User: How does this starting nanobody sit on its target, membrane-anchored ubiquitin-fold protein 2 from grasses?

Target: MASGGGGGGGMEAVEVRFRLDDGSDIGPSMHDQATTVTALKEFVLARWPQGKEIAPRTVNDVTIINAGQVLENNRTLAESRNLAAESPEGPITMHVVVRRSRPERRVKQPPKARPPERIGCGCTIL

Starting nanobody: QVQLVESGGGLVQPGGSLRLSCAASGFTFDDYMMNWVRQPPGKGLEWVSGITSLGLYKTYADSVEGRFTIIRDNDKKMVYLQMTSLKTEDTAVYYCAREKYGGPSRDVSGLDVEGQGTQVTVSS

Computed backbone of the complex, before any changes:
């Protein structure tokens, strides 16, 4: 599984940490080196922490920066690494910048669900 | 005008399978993460599953993981929920919902529920 046939067998998955503007992280997590930057952005979308005021909606909202370089969607993780800049003892830290400075509060949504609370809302009408 | 039309629900025995469909129109479907939510009888909405806008990553509530699969077809503007190994506690009205404000949600607070839903009833 780690070695599919992509970039010549034997390439190991690498550990990546995605650092957000507020200093929090997504990951670290293991990624195959053949993973595209588009797929890394989708991963960031899928793991975006809840409750942040800023949240991306699509890959176009996400910019990933590694070693001072903005990563291009059509490149792989392998092509986007800077081995000379990487620390030998830690995950690769990539920085994430998102456009749209804040998500809207969800004022038009139904009331929050509280499944563990039980009961008793009386909302039997659809 | 945004429309989400759910279908494919029905009455099924425990252990059975159903596939739900959601037809989307009135917005740029490819730009949105999509989700399934459900409302069990007498309870509020609960989140079931989500899928990123390109479909590369999928998320599931613990109660359905391993049994349900979310699928999207951006060419047809469709979202599906393939349900297997159904249990009586899966009985609910199921809705598809778009993520309006960004980020996949593991609760219903960021989701925009527009449709009438489709009833799934699991009983012997």
């Amino acid at each position: 599984m780690a070695s599919g046939g992509g970039g010549g067998g034997g390439m190991e998955a690498v550990e990546v940490r995605f650092r957000l503007d507020d200093g929090s992280d997504i990951g670290p997590s293991m990624h195959d080196q053949a993973t595209t930057v588009t797929a890394l952005k989708e991963f960031v979308l899928a793991r975006w922490p809840q409750g942040k005021e800023i949240a991306p909606r699509t890959v176009n909202d996400v910019t990933i920066i590694n070693a001072g370089q903005v990563l291009e969607n059509n490149r792989t993780l392998a092509e986007s690494r800077n081995l000379a800049a990487e620390s030998p003892e830690g995950p690769i830290t990539m920085h994430v910048v998102v456009r749209r400075s804040r998500p809207e509060r969800r004022v038009k949504q139904p009331p929050k669900a509280r499944p563990p609370e039980r009961i008793g809302c009386g909302c039997t009408i659809l | 005008q945004v429309q989400l039309v759910e279908s494919g629900g029905g009455l099924v025995q425990p252990g059975g399978s159903l596939r739900l469909s959601c037809a989307a129109s009135g917005f740029t479907f490819d730009d949105y993460m999509m989700n399934w939510v459900r409302q069990p009888p007498g309870k509020g909405l609960e989140w079931v599953s989500g899928i990123t806008s390109l479909g590369l990553y999928k998320t599931y509530a613990d109660s359905v993981e391993g049994r349900f699969t979310i699928i999207r077809d951006n060419d047809k503007k469709m979202v599906y929920l393939q349900m297997t190994s159904l249990k009586t506690e899966d009985t609910a009205v199921y809705y598809c919902a778009r993520e309006k404000y960004g980020g996949p949600s593991r609760d219903v607070s960021g989701l925009d529920v527009e449709g009438q839903g489709t009833q799934v009833t699991v009983s012997s």

Expert: Binder residues 52 to 57 lie against a target helix, with several hydrogen bonds to its Glu42, while binder Pro104 rests on its Leu45 and Ala46. Binder Asp31, Tyr32 and Gly103 meet a target loop spanning Pro56 to Thr58. Numbering is sequential along each chain. All structures and binding changes here are computed rather than measured.

User: Would a variant with aspartate 31 to isoleucine and proline 104 to glycine improve on this parent?

Expert: No, it is a predicted setback. The variant has no reliable pose, so contacts cannot show which substitution is responsible.

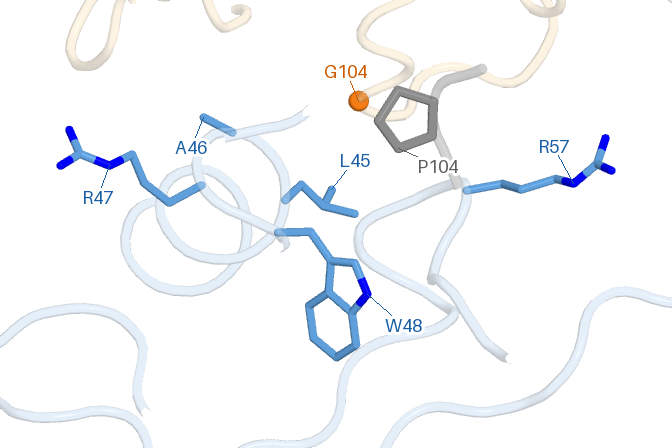
Proline 104 to glycine near target Leu45 and Ala46, with the old side chain gray, the new orange and target residues blue. Dashes in these pictures mark polar contacts in a single prediction; the text goes by what most predictions agree on, which may be fewer bonds.

User: What does proline 104 to glycine alone do to affinity?

Expert: It raises predicted affinity, making this the new parent. The binder shifts, trading proline's packing for a backbone hydrogen bond with target Leu45, plausibly because glycine is flexible and has the amide hydrogen proline lacks. Binder Arg98 gains a salt bridge to target Glu104, though binder Arg106 nears the like-charged target Arg47. This implicates isoleucine in the previous setback.

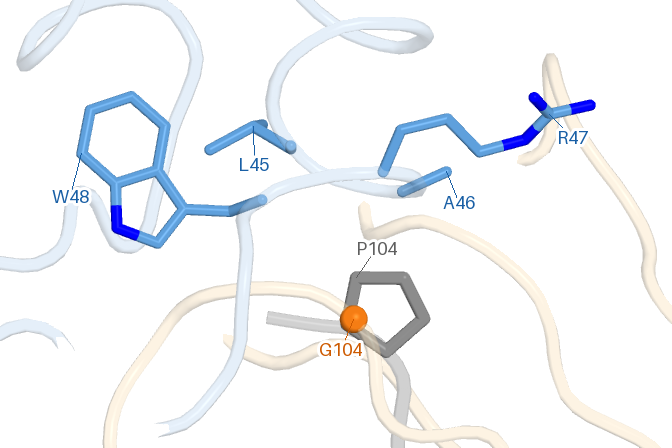
Proline 104 to glycine beside target Leu45 through Trp48.

User: What would you anticipate from threonine 59 to methionine with aspartate 107 to threonine?

Expert: A predicted improvement, and both are carried forward. In an adjusted pose, binder Met59 reaches target Ala46, where threonine had no lasting contact. Position 107 makes none before or after. The added nonpolar packing may help, but neither substitution is tested alone.

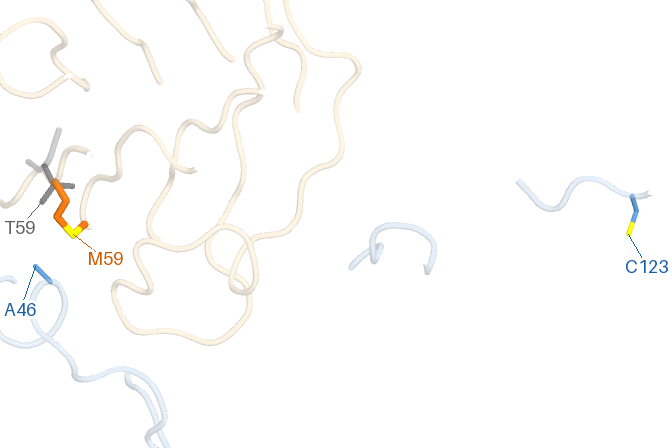
Threonine 59 to methionine, with target Ala46 and Cys123.

User: Does aspartate 112 to threonine weaken binding?

Expert: Yes, it is predicted to. Neither residue steadily touches the target, so the effect seems indirect. The binder moves, losing its Met33 contact with target Leu45 and backbone hydrogen bonds to target Glu42 and Pro56.

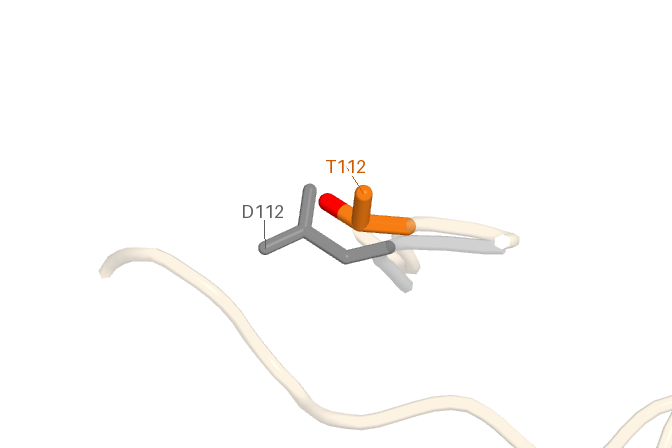
Aspartate 112 to threonine, with the parent overlaid on the new pose and no target residue nearby.

User: Would swapping the parent for the aspartate 31 to glycine variant help?

Expert: No, it is a large predicted setback. Binder Asp31 rests against target Thr58, whereas the variant finds no dependable pose. Glycine may both remove that support and loosen the loop.

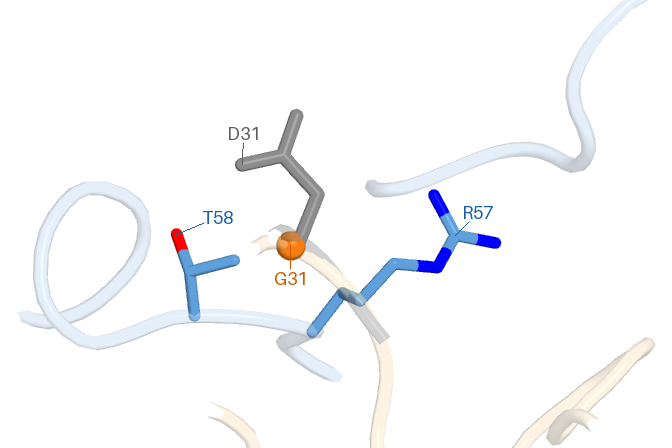
Aspartate 31 to glycine, overlaid on the parent's pose beside target Arg57 and Thr58.

User: What do aspartate 31 to glutamate and glycine 104 to glutamine together do to affinity?

Expert: They reduce modelled affinity. As the pose shifts, binder Glu31 only grazes target Arg57 and Thr58 despite keeping the charge, and position 104 loses its backbone bond with target Leu45. Either could matter.

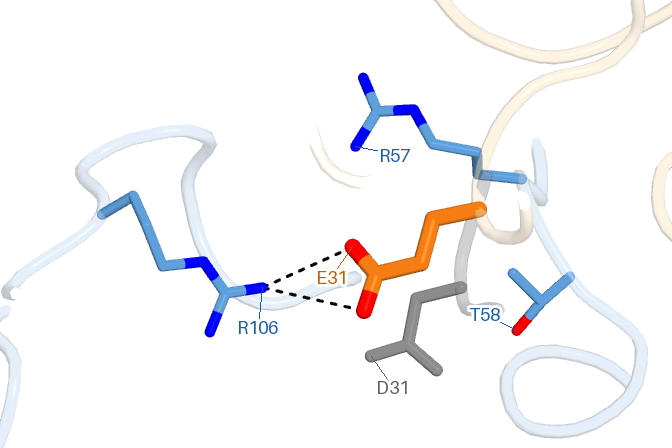
Aspartate 31 to glutamate near target Arg57 and Thr58.

User: What should I expect from arginine 98 to lysine plus serine 105 to alanine?

Expert: A decline in predicted binding. Lysine, though still positive, drops the salt bridge to target Glu104, and alanine loses serine's faint contact with target Gln50. Binder Met33 also leaves target Leu45. The substitutions' effects cannot be separated.

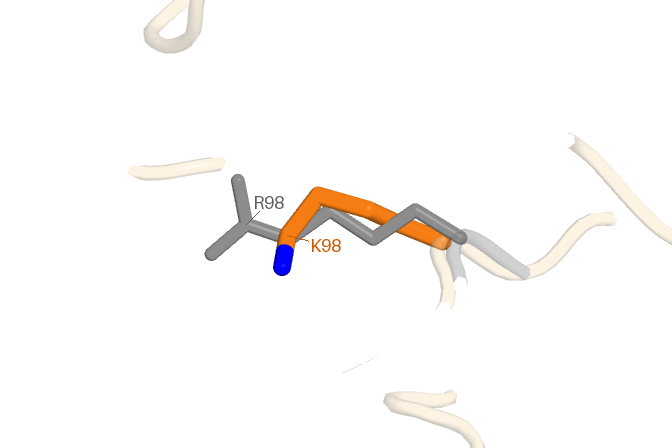
Arginine 98 to lysine, with the parent overlaid on the new pose and no target residue nearby.

User: Does tyrosine 57 to glutamine weaken binding?

Expert: Yes, greatly, by prediction. The binder's ring lies across target Glu42, Phe43 and Ala46, and without it no convincing pose emerges. A flexible, polar glutamine probably cannot cover that helix face as well.

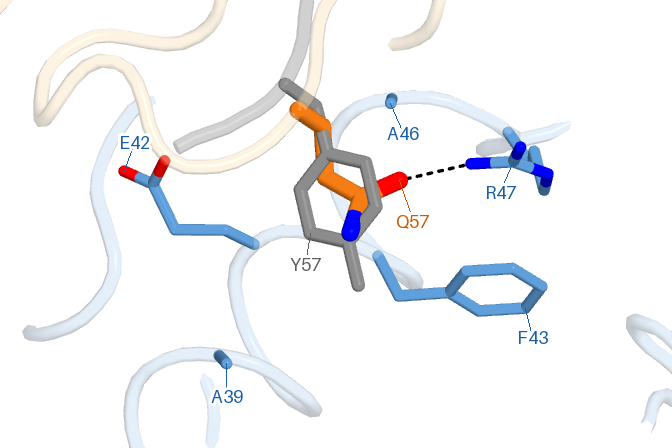
Tyrosine 57 to glutamine, with target Glu42, Phe43 and Ala46.

User: Would aspartate 31 to lysine improve on the parent?

Expert: No, the computed setback is large. Lysine still touches target Thr58 in a shifted pose, so that contact doesn't explain it. Placing positive charge near target Arg57 is a possible cause.

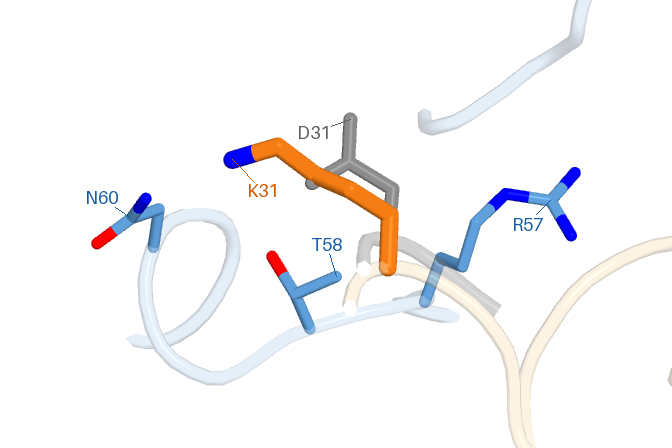
Aspartate 31 to lysine near target Arg57, Thr58 and Asn60.

User: What does glycine 102 to glutamine do to affinity?

Expert: It sharply reduces predicted affinity. Glycine just brushes target Ala55, Pro56 and Arg57, while glutamine presses against them and target Ser101. But the binder shifts, and its Gly103 and Gly104 lose their backbone bonds to target Pro56 and Leu45. The extra bulk seems to displace the loop.

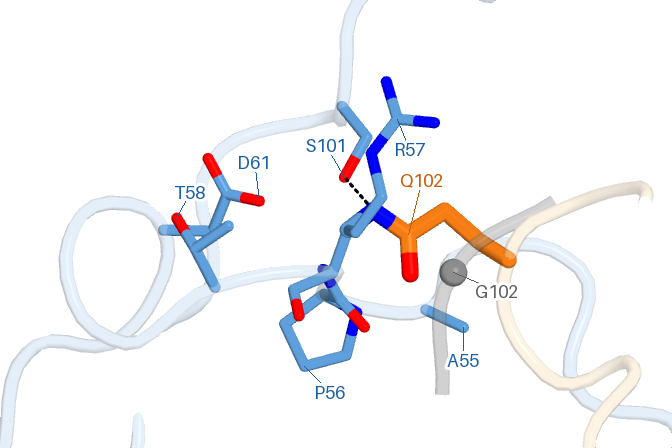
Glycine 102 to glutamine among target Ala55, Pro56, Arg57 and Ser101.

User: What outcome would you anticipate for tyrosine 101 to alanine?

Expert: A predicted decline. Tyrosine only skims target Ala55 and Arg57, yet with alanine the binder moves to touch target Pro103, losing backbone bonds to target Glu42 and Pro56 and packing against Thr38. The ring may help shape its own loop.

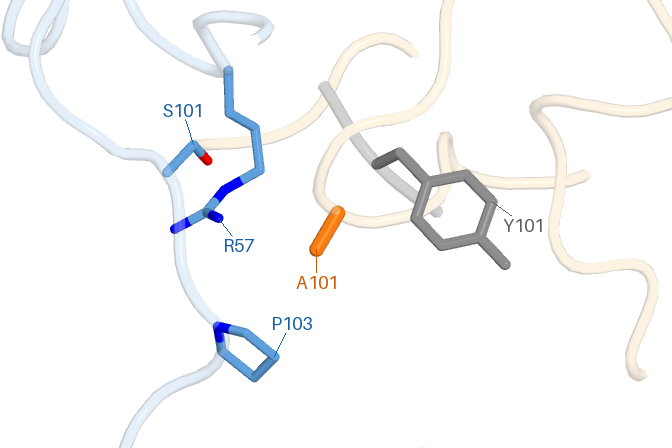
Tyrosine 101 to alanine, with target Arg57, Ser101 and Pro103.

User: Does glycine 102 to phenylalanine weaken binding?

Expert: Yes, predicted binding falls steeply. Glycine's light touch on the target loop gives way to an uncertain placement. As with glutamine, there appears to be too little room.

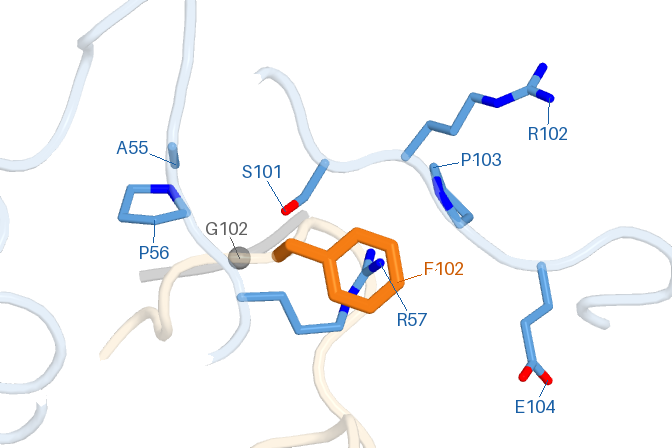
Glycine 102 to phenylalanine, overlaid on the parent's pose near target Ala55, Pro56 and Arg57.

User: Would swapping in the serine 53 to proline variant help?

Expert: Yes, it is a predicted improvement and becomes the parent. The binder resettles, exchanging serine's hydrogen bond to target Glu42 for packing against target Leu45. Proline's nonpolar ring suits leucine and may also steady the loop.

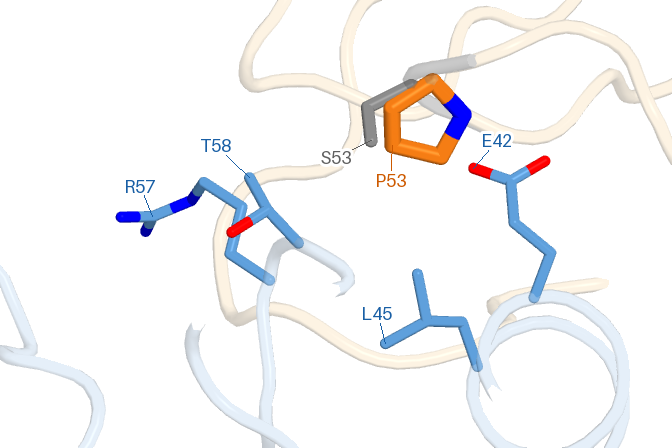
Serine 53 to proline beside target Glu42 and Leu45.

User: What does tyrosine 32 to aspartate do to affinity?

Expert: It reduces computed affinity. A salt bridge replaces the ring's packing against target Arg57, but the altered pose brings binder Arg98 near that same positive residue. Repulsion and lost packing may outweigh the new pairing.

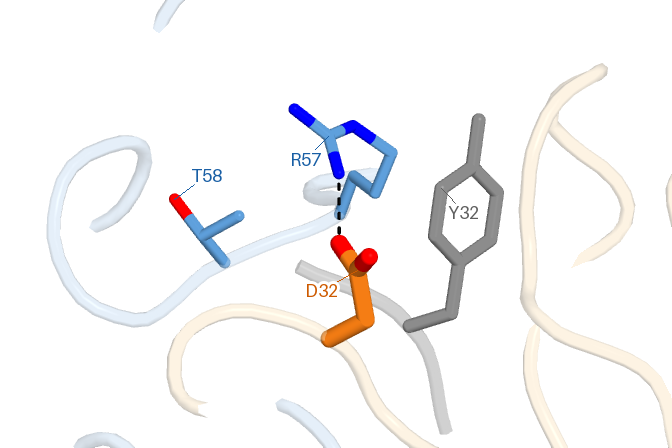
Tyrosine 32 to aspartate, with target Arg57 and Thr58.

User: What would you expect from tyrosine 32 to arginine with glycine 102 to glutamate?

Expert: A decline in modelled binding. Binder Arg32 pairs with target Glu104 but sits against the like-charged target Arg57. Binder Glu102 meets target Lys112, and the shifted loop loses its backbone bonds to target Pro56 and Leu45. Both substitutions could contribute.

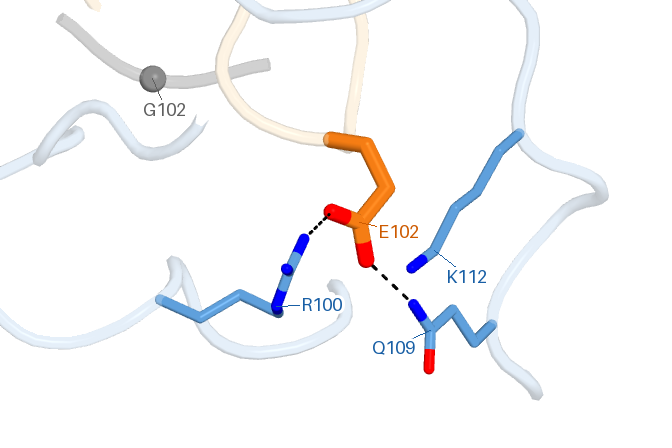
Glycine 102 to glutamate near target Arg100, Gln109 and Lys112, with the parent overlaid on the new pose.

User: Does aspartate 31 to valine with tyrosine 57 to phenylalanine weaken binding?

Expert: Yes, severely, in the prediction. The binder docks differently: its position 31 moves from target Thr58 to Gly68, and its position 57 from the helix to target Gly23. Other variants at 31 also fare poorly, so this doesn't establish that tyrosine's hydroxyl is needed.

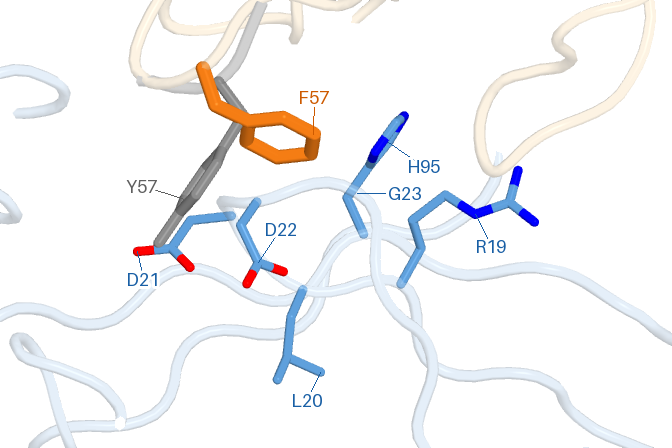
Tyrosine 57 to phenylalanine near target Arg19 through Gly23, with the parent overlaid on the new pose.

User: Would proline 53 to aspartate improve on the parent?

Expert: No, it is a major predicted setback. Proline's packing against target Leu45 disappears as the binder shifts. Aspartate touches target Thr58 and hydrogen-bonds to the backbone of target Val59, but sits near target Glu42, which probably repels it.

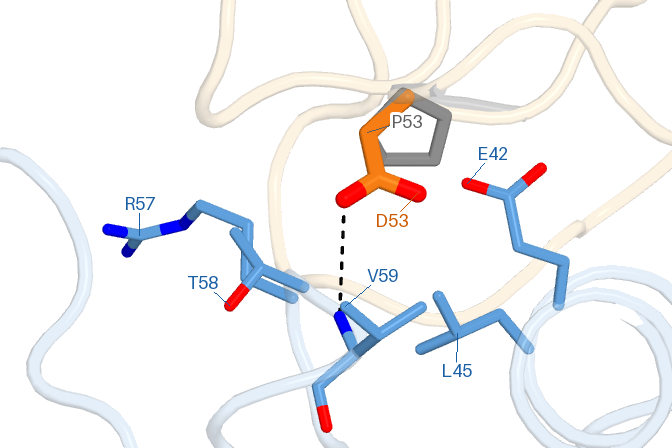
Proline 53 to aspartate near target Glu42, Leu45, Thr58 and Val59, with the parent overlaid on the new pose.

User: Which design ranks highest overall?

Expert: The one combining serine 53 to proline, threonine 59 to methionine, proline 104 to glycine and aspartate 107 to threonine. Its predicted binding is far better than the start's, with moderate confidence in the interface.

Its sequence: QVQLVESGGGLVQPGGSLRLSCAASGFTFDDYMMNWVRQPPGKGLEWVSGITPLGLYKMYADSVEGRFTIIRDNDKKMVYLQMTSLKTEDTAVYYCAREKYGGGSRTVSGLDVEGQGTQVTVSS

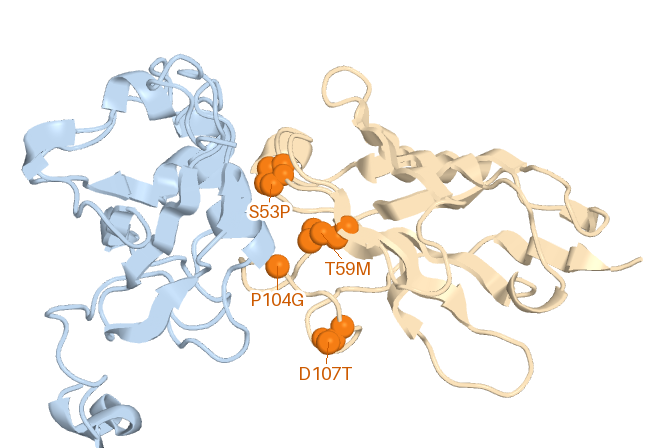
The final complex, with the target pale blue, the binder pale orange and side chains differing from the start as orange spheres.

User: What does this target want from a binder?

Expert: Along the target helix, the predictions favor hydrogen bonds to Glu42 from binder Thr52 and the backbone of residues 54 to 56, with packing around them. That means proline at binder position 53 against target Leu45, tyrosine at 57 across Phe43, and methionine at 59 against Ala46, the last supported only together with threonine at 107.

They also favor glycines at binder positions 102 to 104, where the backbone bonds to target Pro56 and Leu45, and binder Asp31 and Tyr32 against target Thr58 and Arg57. Binder Tyr101 and Asp112 are worth keeping despite little direct contact. They disfavor bulk at 102, negative charge near target Glu42, positive charge near target Arg57, and new side-chain contacts that cost backbone hydrogen bonds.